# Exploring a minibinder's interface with an SCP2 domain protein

The starting design is a 92-residue minibinder that rests two helices against its target, the SCP2 sterol-binding domain-containing protein of Mesorhizobium caraganae. Every structure and effect on binding described here comes from computation, not experiment.

Target: MRQATRIAARARQRLRKRPALTRGKTQRDEENSMGVQEIAEKIKSRVASAGFEHSVKFDTGSDGVIVIDGATISTTDAPTDCTVKLSLDDLDSLIAGDLNPTMAFMSGKIKVEGDMTVAMALSQLLG

Starting design: SDVDRVIRKLRGFIRLLRDMLEEIPEVRDDEEHLENVEEIARRIIRSARRLARRARGDPRVRRLLRIVERLARRIIRIARRLIREVKRRRGE

Here is the predicted structure of the unmutated complex.
């Protein structure tokens, strides 16, 4: 037997007038943080295994960053030796195995600023 | 050691170049992607040369650099040829 939904509480909320409400930017900022945080957790063990020789940043633009320095992973922006630019969706697809890393490079979905040796570390993370 | 690190990185470039060569047919009709392929291959040559200078004198490093250069030049030639074909089909 499904639980009955409480309709009365919703009706009271709709009757209250509000002069202004700012909500879009705050929700987007929180969603961006949770998105890269979720991805950082998914790859945490791979980062520990890969052992980067450089510090690297995955830069998903307005969706946030993932900074890897050695075995340490963070979603707080910091300067790094190399920056790998891609969309959050493409990063998620690469980690899930739904996007070929070589094709992502060839199509420009992944762009590397700095030392091209980052491409080798990406294959260990994404494979 | 520094030399072992250079060797691992050069072998990584060779792996990437071989993968790119296998995947070129998938982008053969896309001029923008082919131009990107050419740029990537040229960047790899420059990076590999910088790496090899850090460990010059090691015969394995010299051999691996030659392989990188040969593979990358082949990719560049193929990409340029395919770009000309794409432009010809468009009447450019």
């Amino acid at each position: 037997m499904r639980q009955a939904t409480r309709i009365a509480a919703r009706a009271r909320q709709r009757l209250r007038k509000r002069p202004a409400l700012t909500r879009g930017k705050t929700q987007r900022d929180e969603e961006n943080s949770m998105g890269v945080q979720e991805i950082a957790e998914k790859i945490k063990s791979r980062v520990a295994s890969a052992g980067f020789e450089h510090s690297v940043k995955f830069d998903t633009g307005s969706d946030g960053v993932i900074v890897i320095d050695g075995a340490t992973i963070s979603t707080t922006d910091a300067p790094t030796d190399c920056t790998v630019k891609l969309s959050l969706d493409d990063l998620d697809s690469l980690i899930a195995g739904d996007l070929n890393p070589t094709m992502a490079f060839m199509s420009g979905k992944i762009k590397v600023e700095g030392d091209m040796t980052v491409a080798m570390a990406l294959s260990q993370l994404l494979g | 050691s520094d030399v072992d690190r250079v060797i691992r990185k050069l072998r990584g470039f060779i792996r990437l170049l071989r993968d790119m060569l296998e995947e070129i047919p998938e982008v053969r009709d896309d001029e923008e992607h082919l131009e990107n392929v050419e740029e990537i291959a040229r960047r790899i040559i420059r990076s590999a040369r910088r790496l090899a200078r850090r460990a010059r004198g090691d015969p394995r490093v010299r051999r691996l650099l030659r392989i990188v250069e040969r593979l990358a030049r082949r990719i560049i030639r193929i990409a340029r040829r395919l770009i000309r074909e794409v432009k010809r089909r468009r009447g450019e």

Binder helix 1 runs from target E53, past target M116, T117 and M120, to target T102, M103 and M106. Helix 2 lies alongside, hydrogen-bonding to the target backbone through N36 and R43. Residues belong to the binder unless marked as the target's, and each step is compared with the parent, the best design so far.

## 1. R8->H/D19->N

On helix 1, R8 forms a salt bridge with target E53, and D19 touches target T102. Do their charges matter?

Result: Predicted affinity holds level, and the parent stays. H8 has no stable contact, while N19 still meets target T102, so the salt bridge seems dispensable.

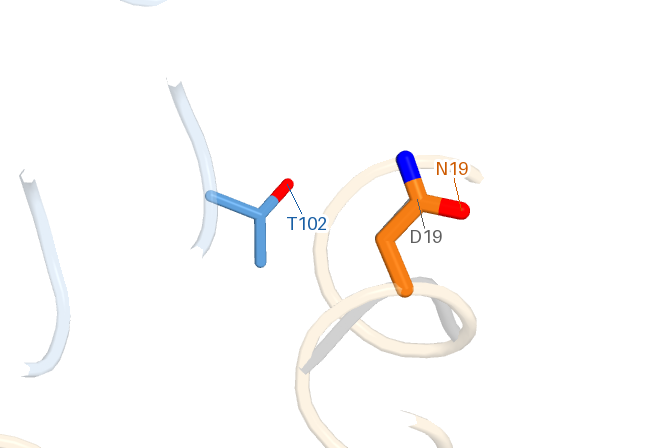
D19->N beside target T102, with the old side chain gray, the new one orange and the target blue. Only one of the repeated predictions is pictured each time, with dashes for its possible hydrogen bonds; the text goes by what most predictions agree on, which may be fewer bonds.

## 2. D19->E/E26->A/R43->Q

D19 and E26 touch target T102 and M103, respectively. R43 hydrogen-bonds to the backbone of target V112 and G114 and lies against target M116. What does replacing all three do?

Result: Predicted affinity falls. E19 gains a hydrogen bond to target T102, but A26 and Q43 only graze the target. Losing arginine's backbone bonds may outweigh the gain.

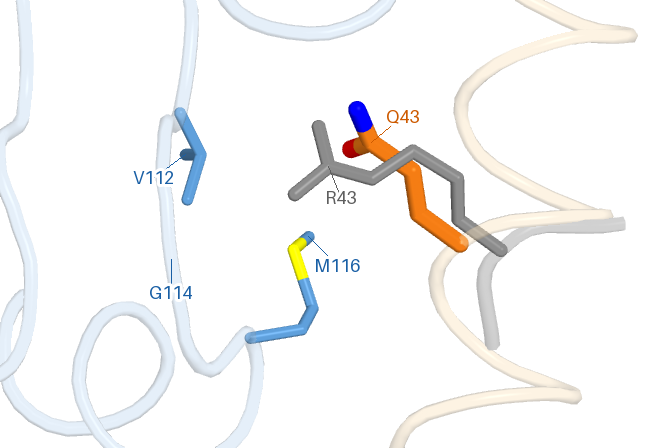
R43->Q with target V112, G114 and M116.

## 3. R5->S/F13->N/N36->M

R5 touches target E53, F13 covers target M116 and T117, and N36 bonds to the backbone of target F105 and M106. Can these positions change character?

Result: Predicted affinity falls sharply, and no reliable pose emerges. Removing both a hydrophobic ring and a hydrogen-bonding amide is a plausible cause.

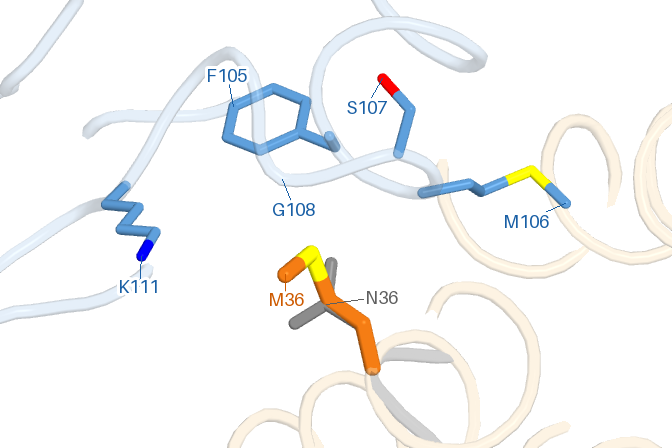
N36->M overlaid on the parent's pose, near target F105, M106 and S107.

## 4. R8->H/E23->F

R8 pairs with target E53, while E23 on helix 1 lies against target M103 and M106. How do histidine and phenylalanine compare?

Result: There is little change in predicted affinity. F23 additionally reaches target N100 and T102, but positions 5 and 8 let go of target E53. Gains and losses may cancel, or both may be minor.

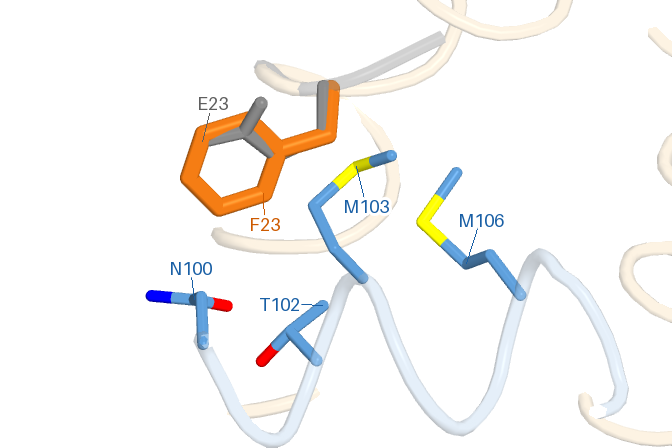
E23->F among target N100, T102, M103 and M106.

## 5. R8->Y/K9->W/V37->Q

R8 and K9 form salt bridges with target E53, and K9 also contacts target H54, T117 and M120. V37 on helix 2 meets target M106. What follows from two aromatics and an amide?

Result: Predicted affinity falls steeply, leaving the binder's placement uncertain. Tryptophan may crowd its site, and glutamine may be too polar beside target M106.

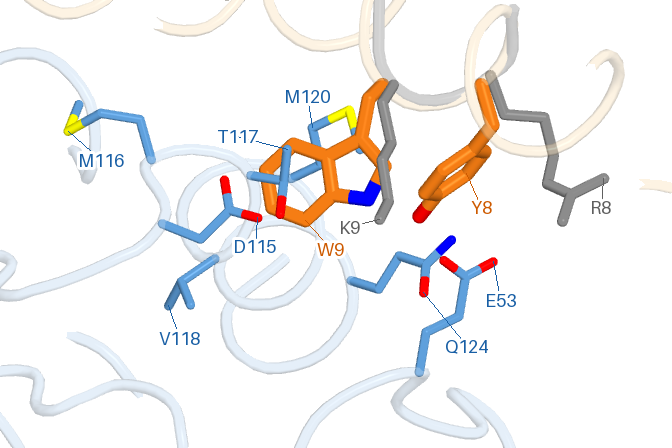
K9->W and R8->Y overlaid on the parent's pose, near target E53, T117 and M120.

## 6. F13->M/E26->T/R43->Q

F13 and R43 share target M116, R43 also bonds to the target backbone, and E26 touches target M103. Can smaller residues serve?

Result: Predicted affinity falls. M13 retains only target T117, while T26 and Q43 make marginal contact. Thinner coverage of target M116 and the missing backbone bonds probably contribute.

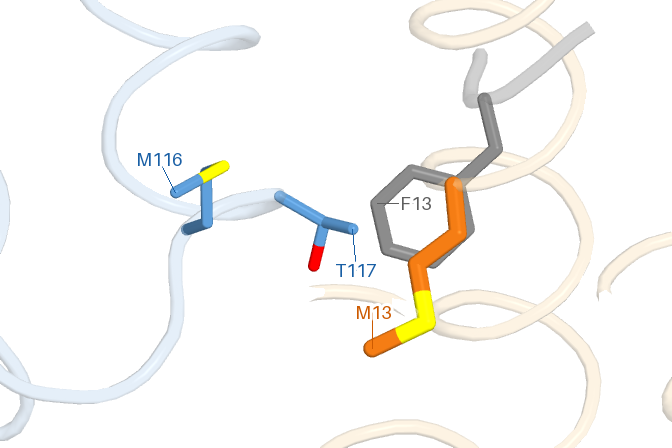
F13->M beside target M116 and T117.

## 7. F13->W/R43->Y

What if F13 and R43, which meet target M116 from different helices, become tryptophan and tyrosine?

Result: A large fall in predicted affinity accompanies a shifted pose. W13 finds no lasting partner, Y43 moves onto target T117 and M120, and K9 loses its salt bridge. The original arrangement may not accommodate these rings.

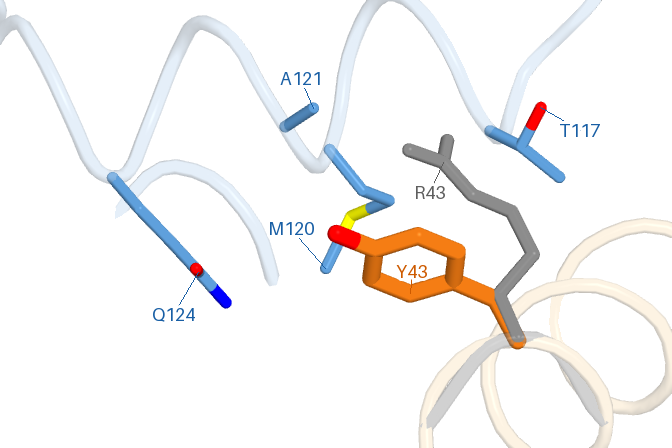
R43->Y near target T117 and M120, with the parent overlaid on the new pose.

## 8. E23->D/I24->V

E23 rests on target M103 and M106, and I24 skims the latter. What does shortening both do?

Result: Predicted affinity is essentially unchanged. D23 adds a hydrogen bond to target N100, and V24 and V27 settle against target M106. The added contacts do not explain the flat outcome.

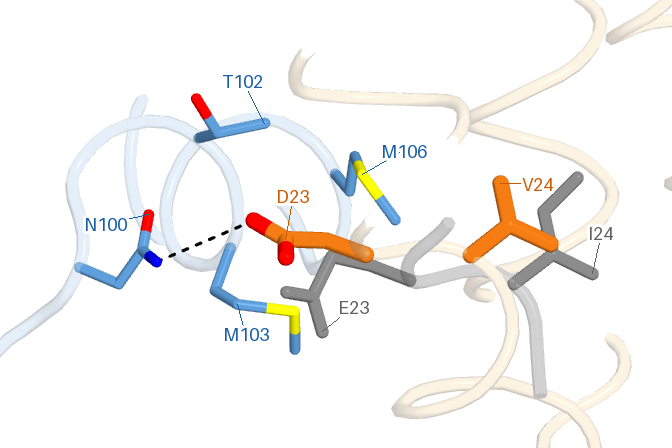
E23->D and I24->V with target N100, M103 and M106.

## 9. R5->V/M20->K

R5 touches target E53, and M20 on helix 1 sits against target T102 and M106. How do valine and lysine fare?

Result: Predicted affinity falls a long way, with no dependable pose. A likely reason is the cost of burying lysine's charge against target M106, though this step does not isolate it.

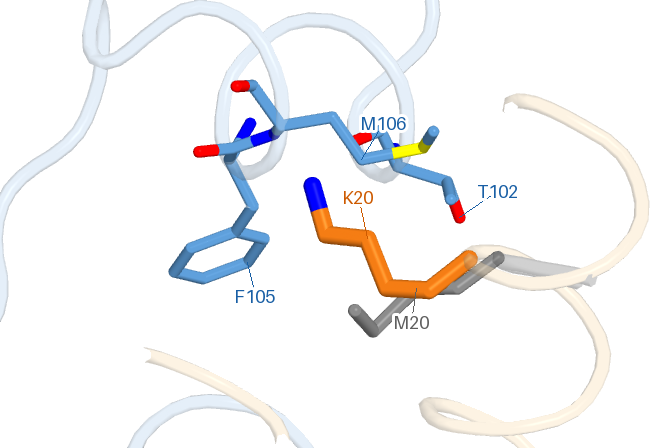
M20->K overlaid on the parent's pose, near target T102, F105 and M106.

## 10. D19->K/H33->Y/N36->H

D19 touches target T102. On helix 2, H33 meets target S107 and N36 bonds to the target backbone. What do larger side chains bring?

Result: Predicted affinity falls heavily. K19 and Y33 keep the same partners, but H36 trades the backbone bonds for contact with target S107. Its ring may fit poorly where the small amide sat.

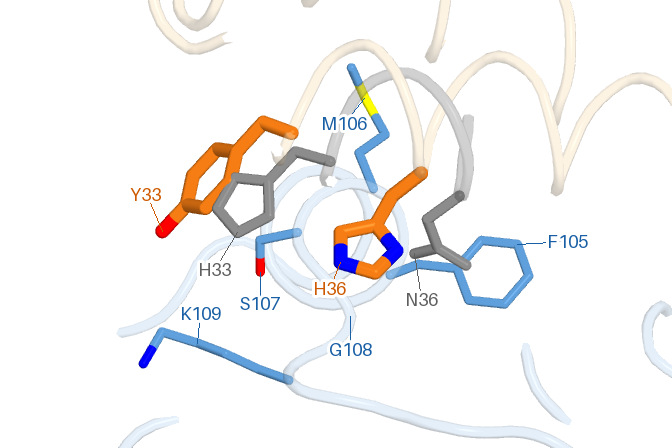
N36->H and H33->Y beside target F105, M106 and S107.

## 11. R5->Q/H33->N

Can amides stand in for R5, against target E53, and H33, against target S107?

Result: Predicted affinity stays about the same. N33 preserves its contact and Q5 only brushes target E53, suggesting that R5 contributes little.

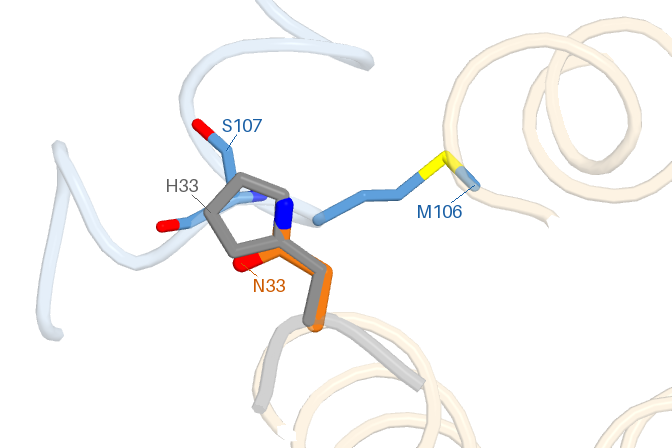
H33->N with target M106 and S107.

## 12. G12->D/H33->A

G12 on helix 1 scarcely reaches target M120, while H33 leans on target S107. What if the first grows and the second shrinks?

Result: No clear change appears in predicted affinity. D12 meets target M120, and A33 keeps only faint contacts. Position 12 apparently has room for a side chain.

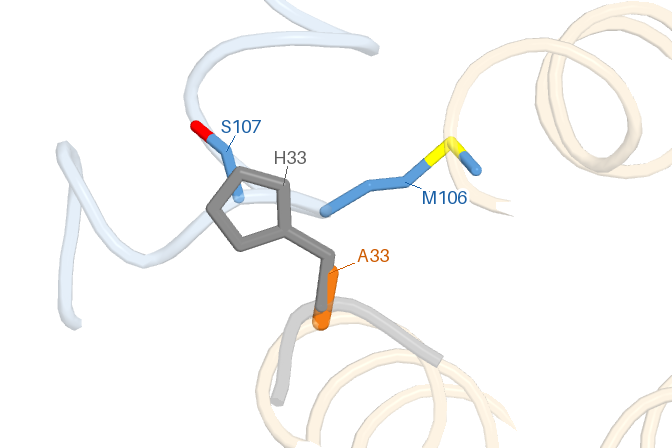
H33->A with target M106 and S107.

## 13. K9->N/R43->K

K9 contacts target E53, H54, T117 and M120, and R43 bonds to target V112 and G114. How do shorter polar residues compare?

Result: Predicted affinity holds steady. N9 retains only target M120, K43 keeps target V112 and M116, and S47 gains target M116. Lysine may cover enough of arginine's role. N36 also loses its backbone bonds, so these seem not to be essential.

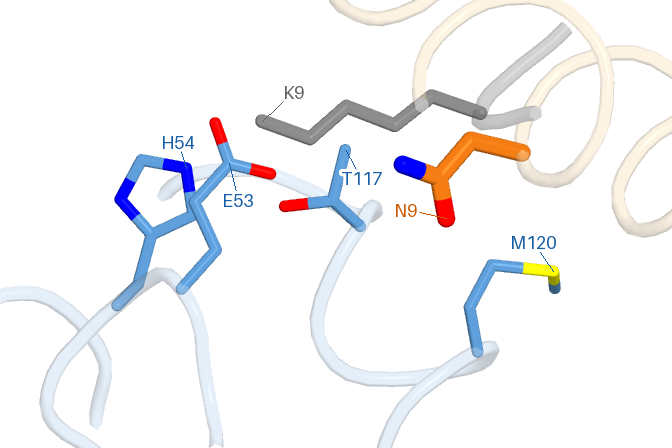
K9->N among target E53, H54, T117 and M120.

## 14. R5->E/D19->K

What does reversing the charges of R5, beside target E53, and D19, beside target T102, do?

Result: Predicted affinity hardly moves, and the starting design remains the parent. E5 sits near the like charge of target E53, while K19 still touches target T102. Both positions appear tolerant, perhaps because water screens their charges.

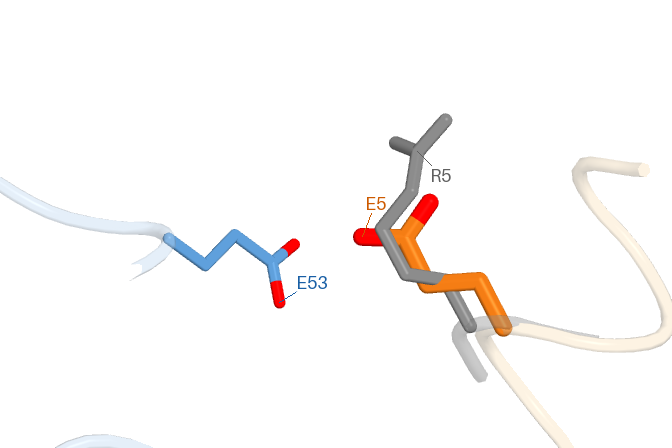
R5->E beside target E53.

## 15. V27->L/S47->E/A55->H

V27 on helix 1 just reaches target M103 and M106, S47 on helix 2 grazes target M116, and loop residue A55 has no regular partner. What happens when all three grow?

Result: Predicted affinity rises, and this variant becomes the parent. L27 nestles against target M103 and M106, while E47 and H55 make no persistent contact. K9 switches its salt bridge to target D115 and hydrogen-bonds to target T117. Leucine's longer hydrophobic reach may help, but its share cannot be separated.

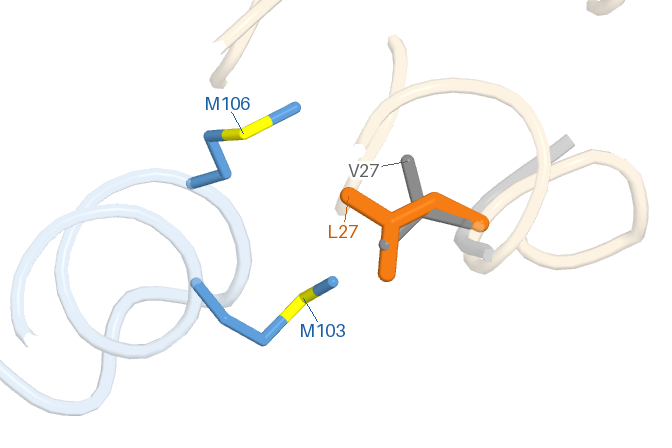
V27->L with target M103 and M106.

## 16. G12->L/D19->K

G12 offers target M120 almost no surface, and D19 touches target T102. What do leucine and lysine change?

Result: Predicted affinity rises, and both substitutions are carried forward. L12 lies against target T117 and M120, K19 stays on target T102, and K9 loses its hydrogen bond to target T117. Added hydrophobic contact is the likelier explanation, since D19->K accompanies no gain in step 14, though neither substitution is tested alone.

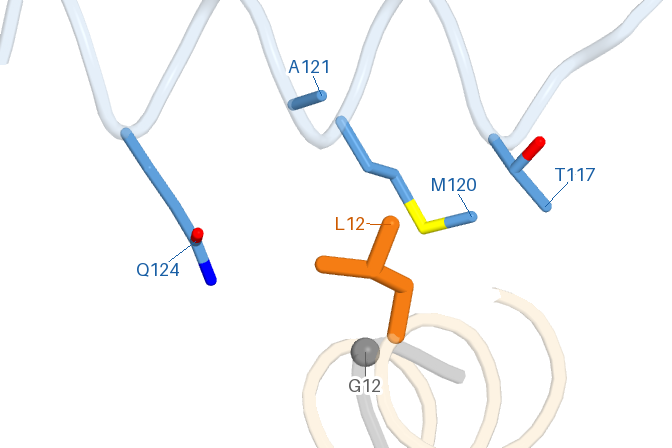
G12->L beside target T117 and M120.

## 17. L16->I/I24->F/E47->I

In this parent, L16 touches target F105 and M120, I24 meets target M106, and E47 now contacts target M116. How do different hydrophobic shapes fit?

Result: Predicted affinity falls drastically, and the binder cannot be placed reliably. Branching near the backbone at position 16 or extra bulk at 24 could disturb a close fit.

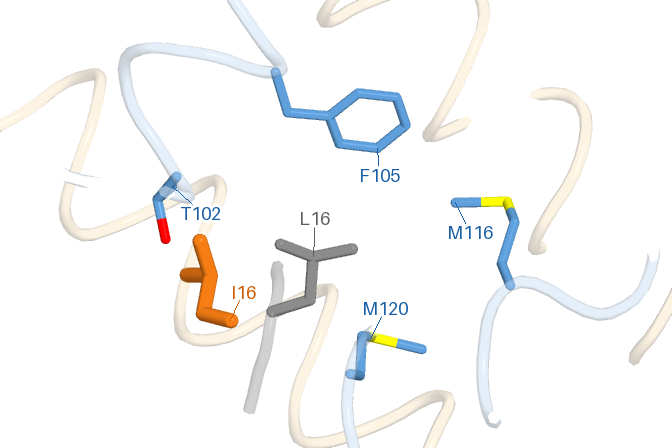
L16->I overlaid on the parent's pose, near target F105 and M120.

## 18. L12->V/I40->N

L12 covers target T117 and M120, and I40 on helix 2 rests on target F105. What if one shrinks and the other turns polar?

Result: Predicted affinity falls. V12 keeps both partners, N40 bonds to the backbone of target F105 and M106, and N36 swaps its bond to target F105 for one to target S107. The new bonds may not repay the lost hydrophobic surface.

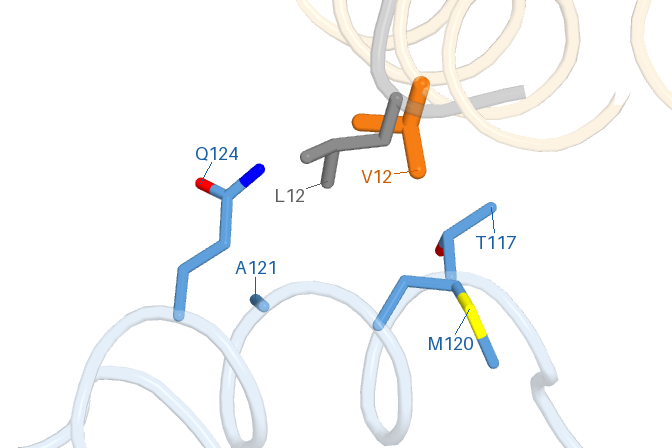
L12->V beside target T117 and M120.

## 19. L12->F/M20->R/E26->K

L12 meets target T117 and M120, M20 touches target M106, and E26 touches target M103. What comes of a ring and two positive charges?

Result: Predicted affinity falls far below the parent's, without a trustworthy pose. As in step 9, charge at position 20 is a suspect, although the other substitutions may contribute.

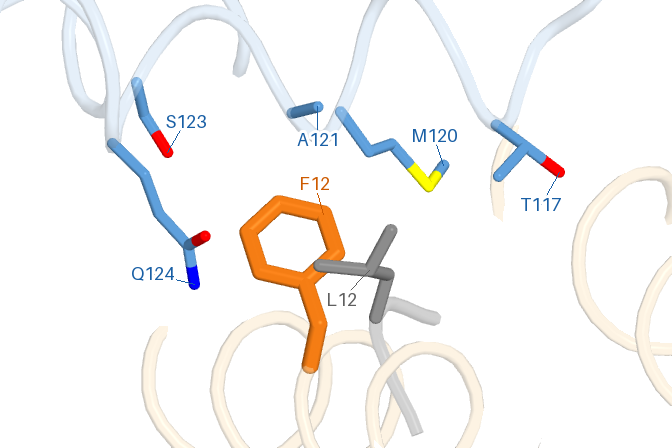
L12->F overlaid on the parent's pose, near target T117, M120 and Q124.

## What does this target want from a binder?

The best design comes from step 16 and carries G12->L/D19->K/V27->L/S47->E/A55->H. Its interface is confidently modelled, and its predicted affinity is far above the starting design's.

Final design: SDVDRVIRKLRLFIRLLRKMLEEIPELRDDEEHLENVEEIARRIIREARRLARRHRGDPRVRRLLRIVERLARRIIRIARRLIREVKRRRGE

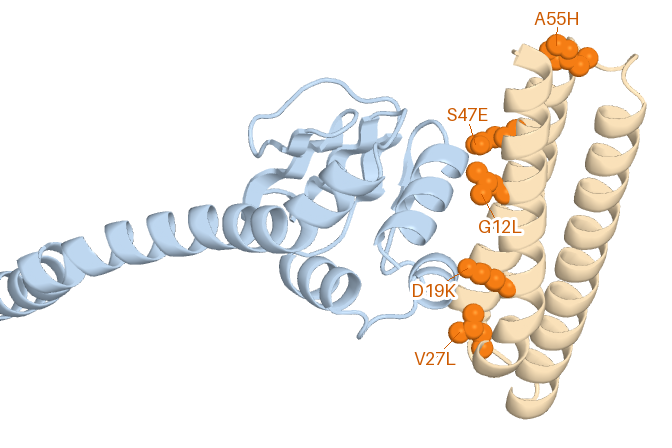
The final complex, with the target pale blue, the binder pale orange and substituted side chains as orange spheres.

The predictions favor close hydrophobic coverage of a methionine-rich surface. L12, F13 and L16 gather around target M120, while M20, I24, L27 and V37 surround target M106. L16 and I40 meet target F105, and F13 and I44 meet target M116. Both gains include a leucine placed where a smaller residue hardly reached the target.

Around this core, the predictions favor a small amide at position 36 and a long, positive side chain at 43, both facing target backbone. Positions 5, 8, 19 and 33 are more forgiving.

They disfavor variants with positive charge at 20, polar residues at 37 or 40, or replacements for F13, although each of these was tried only alongside other substitutions. Extra hydrogen bonds or bulk do not reliably raise predicted affinity; matching the shape of the hydrophobic surface appears to matter more.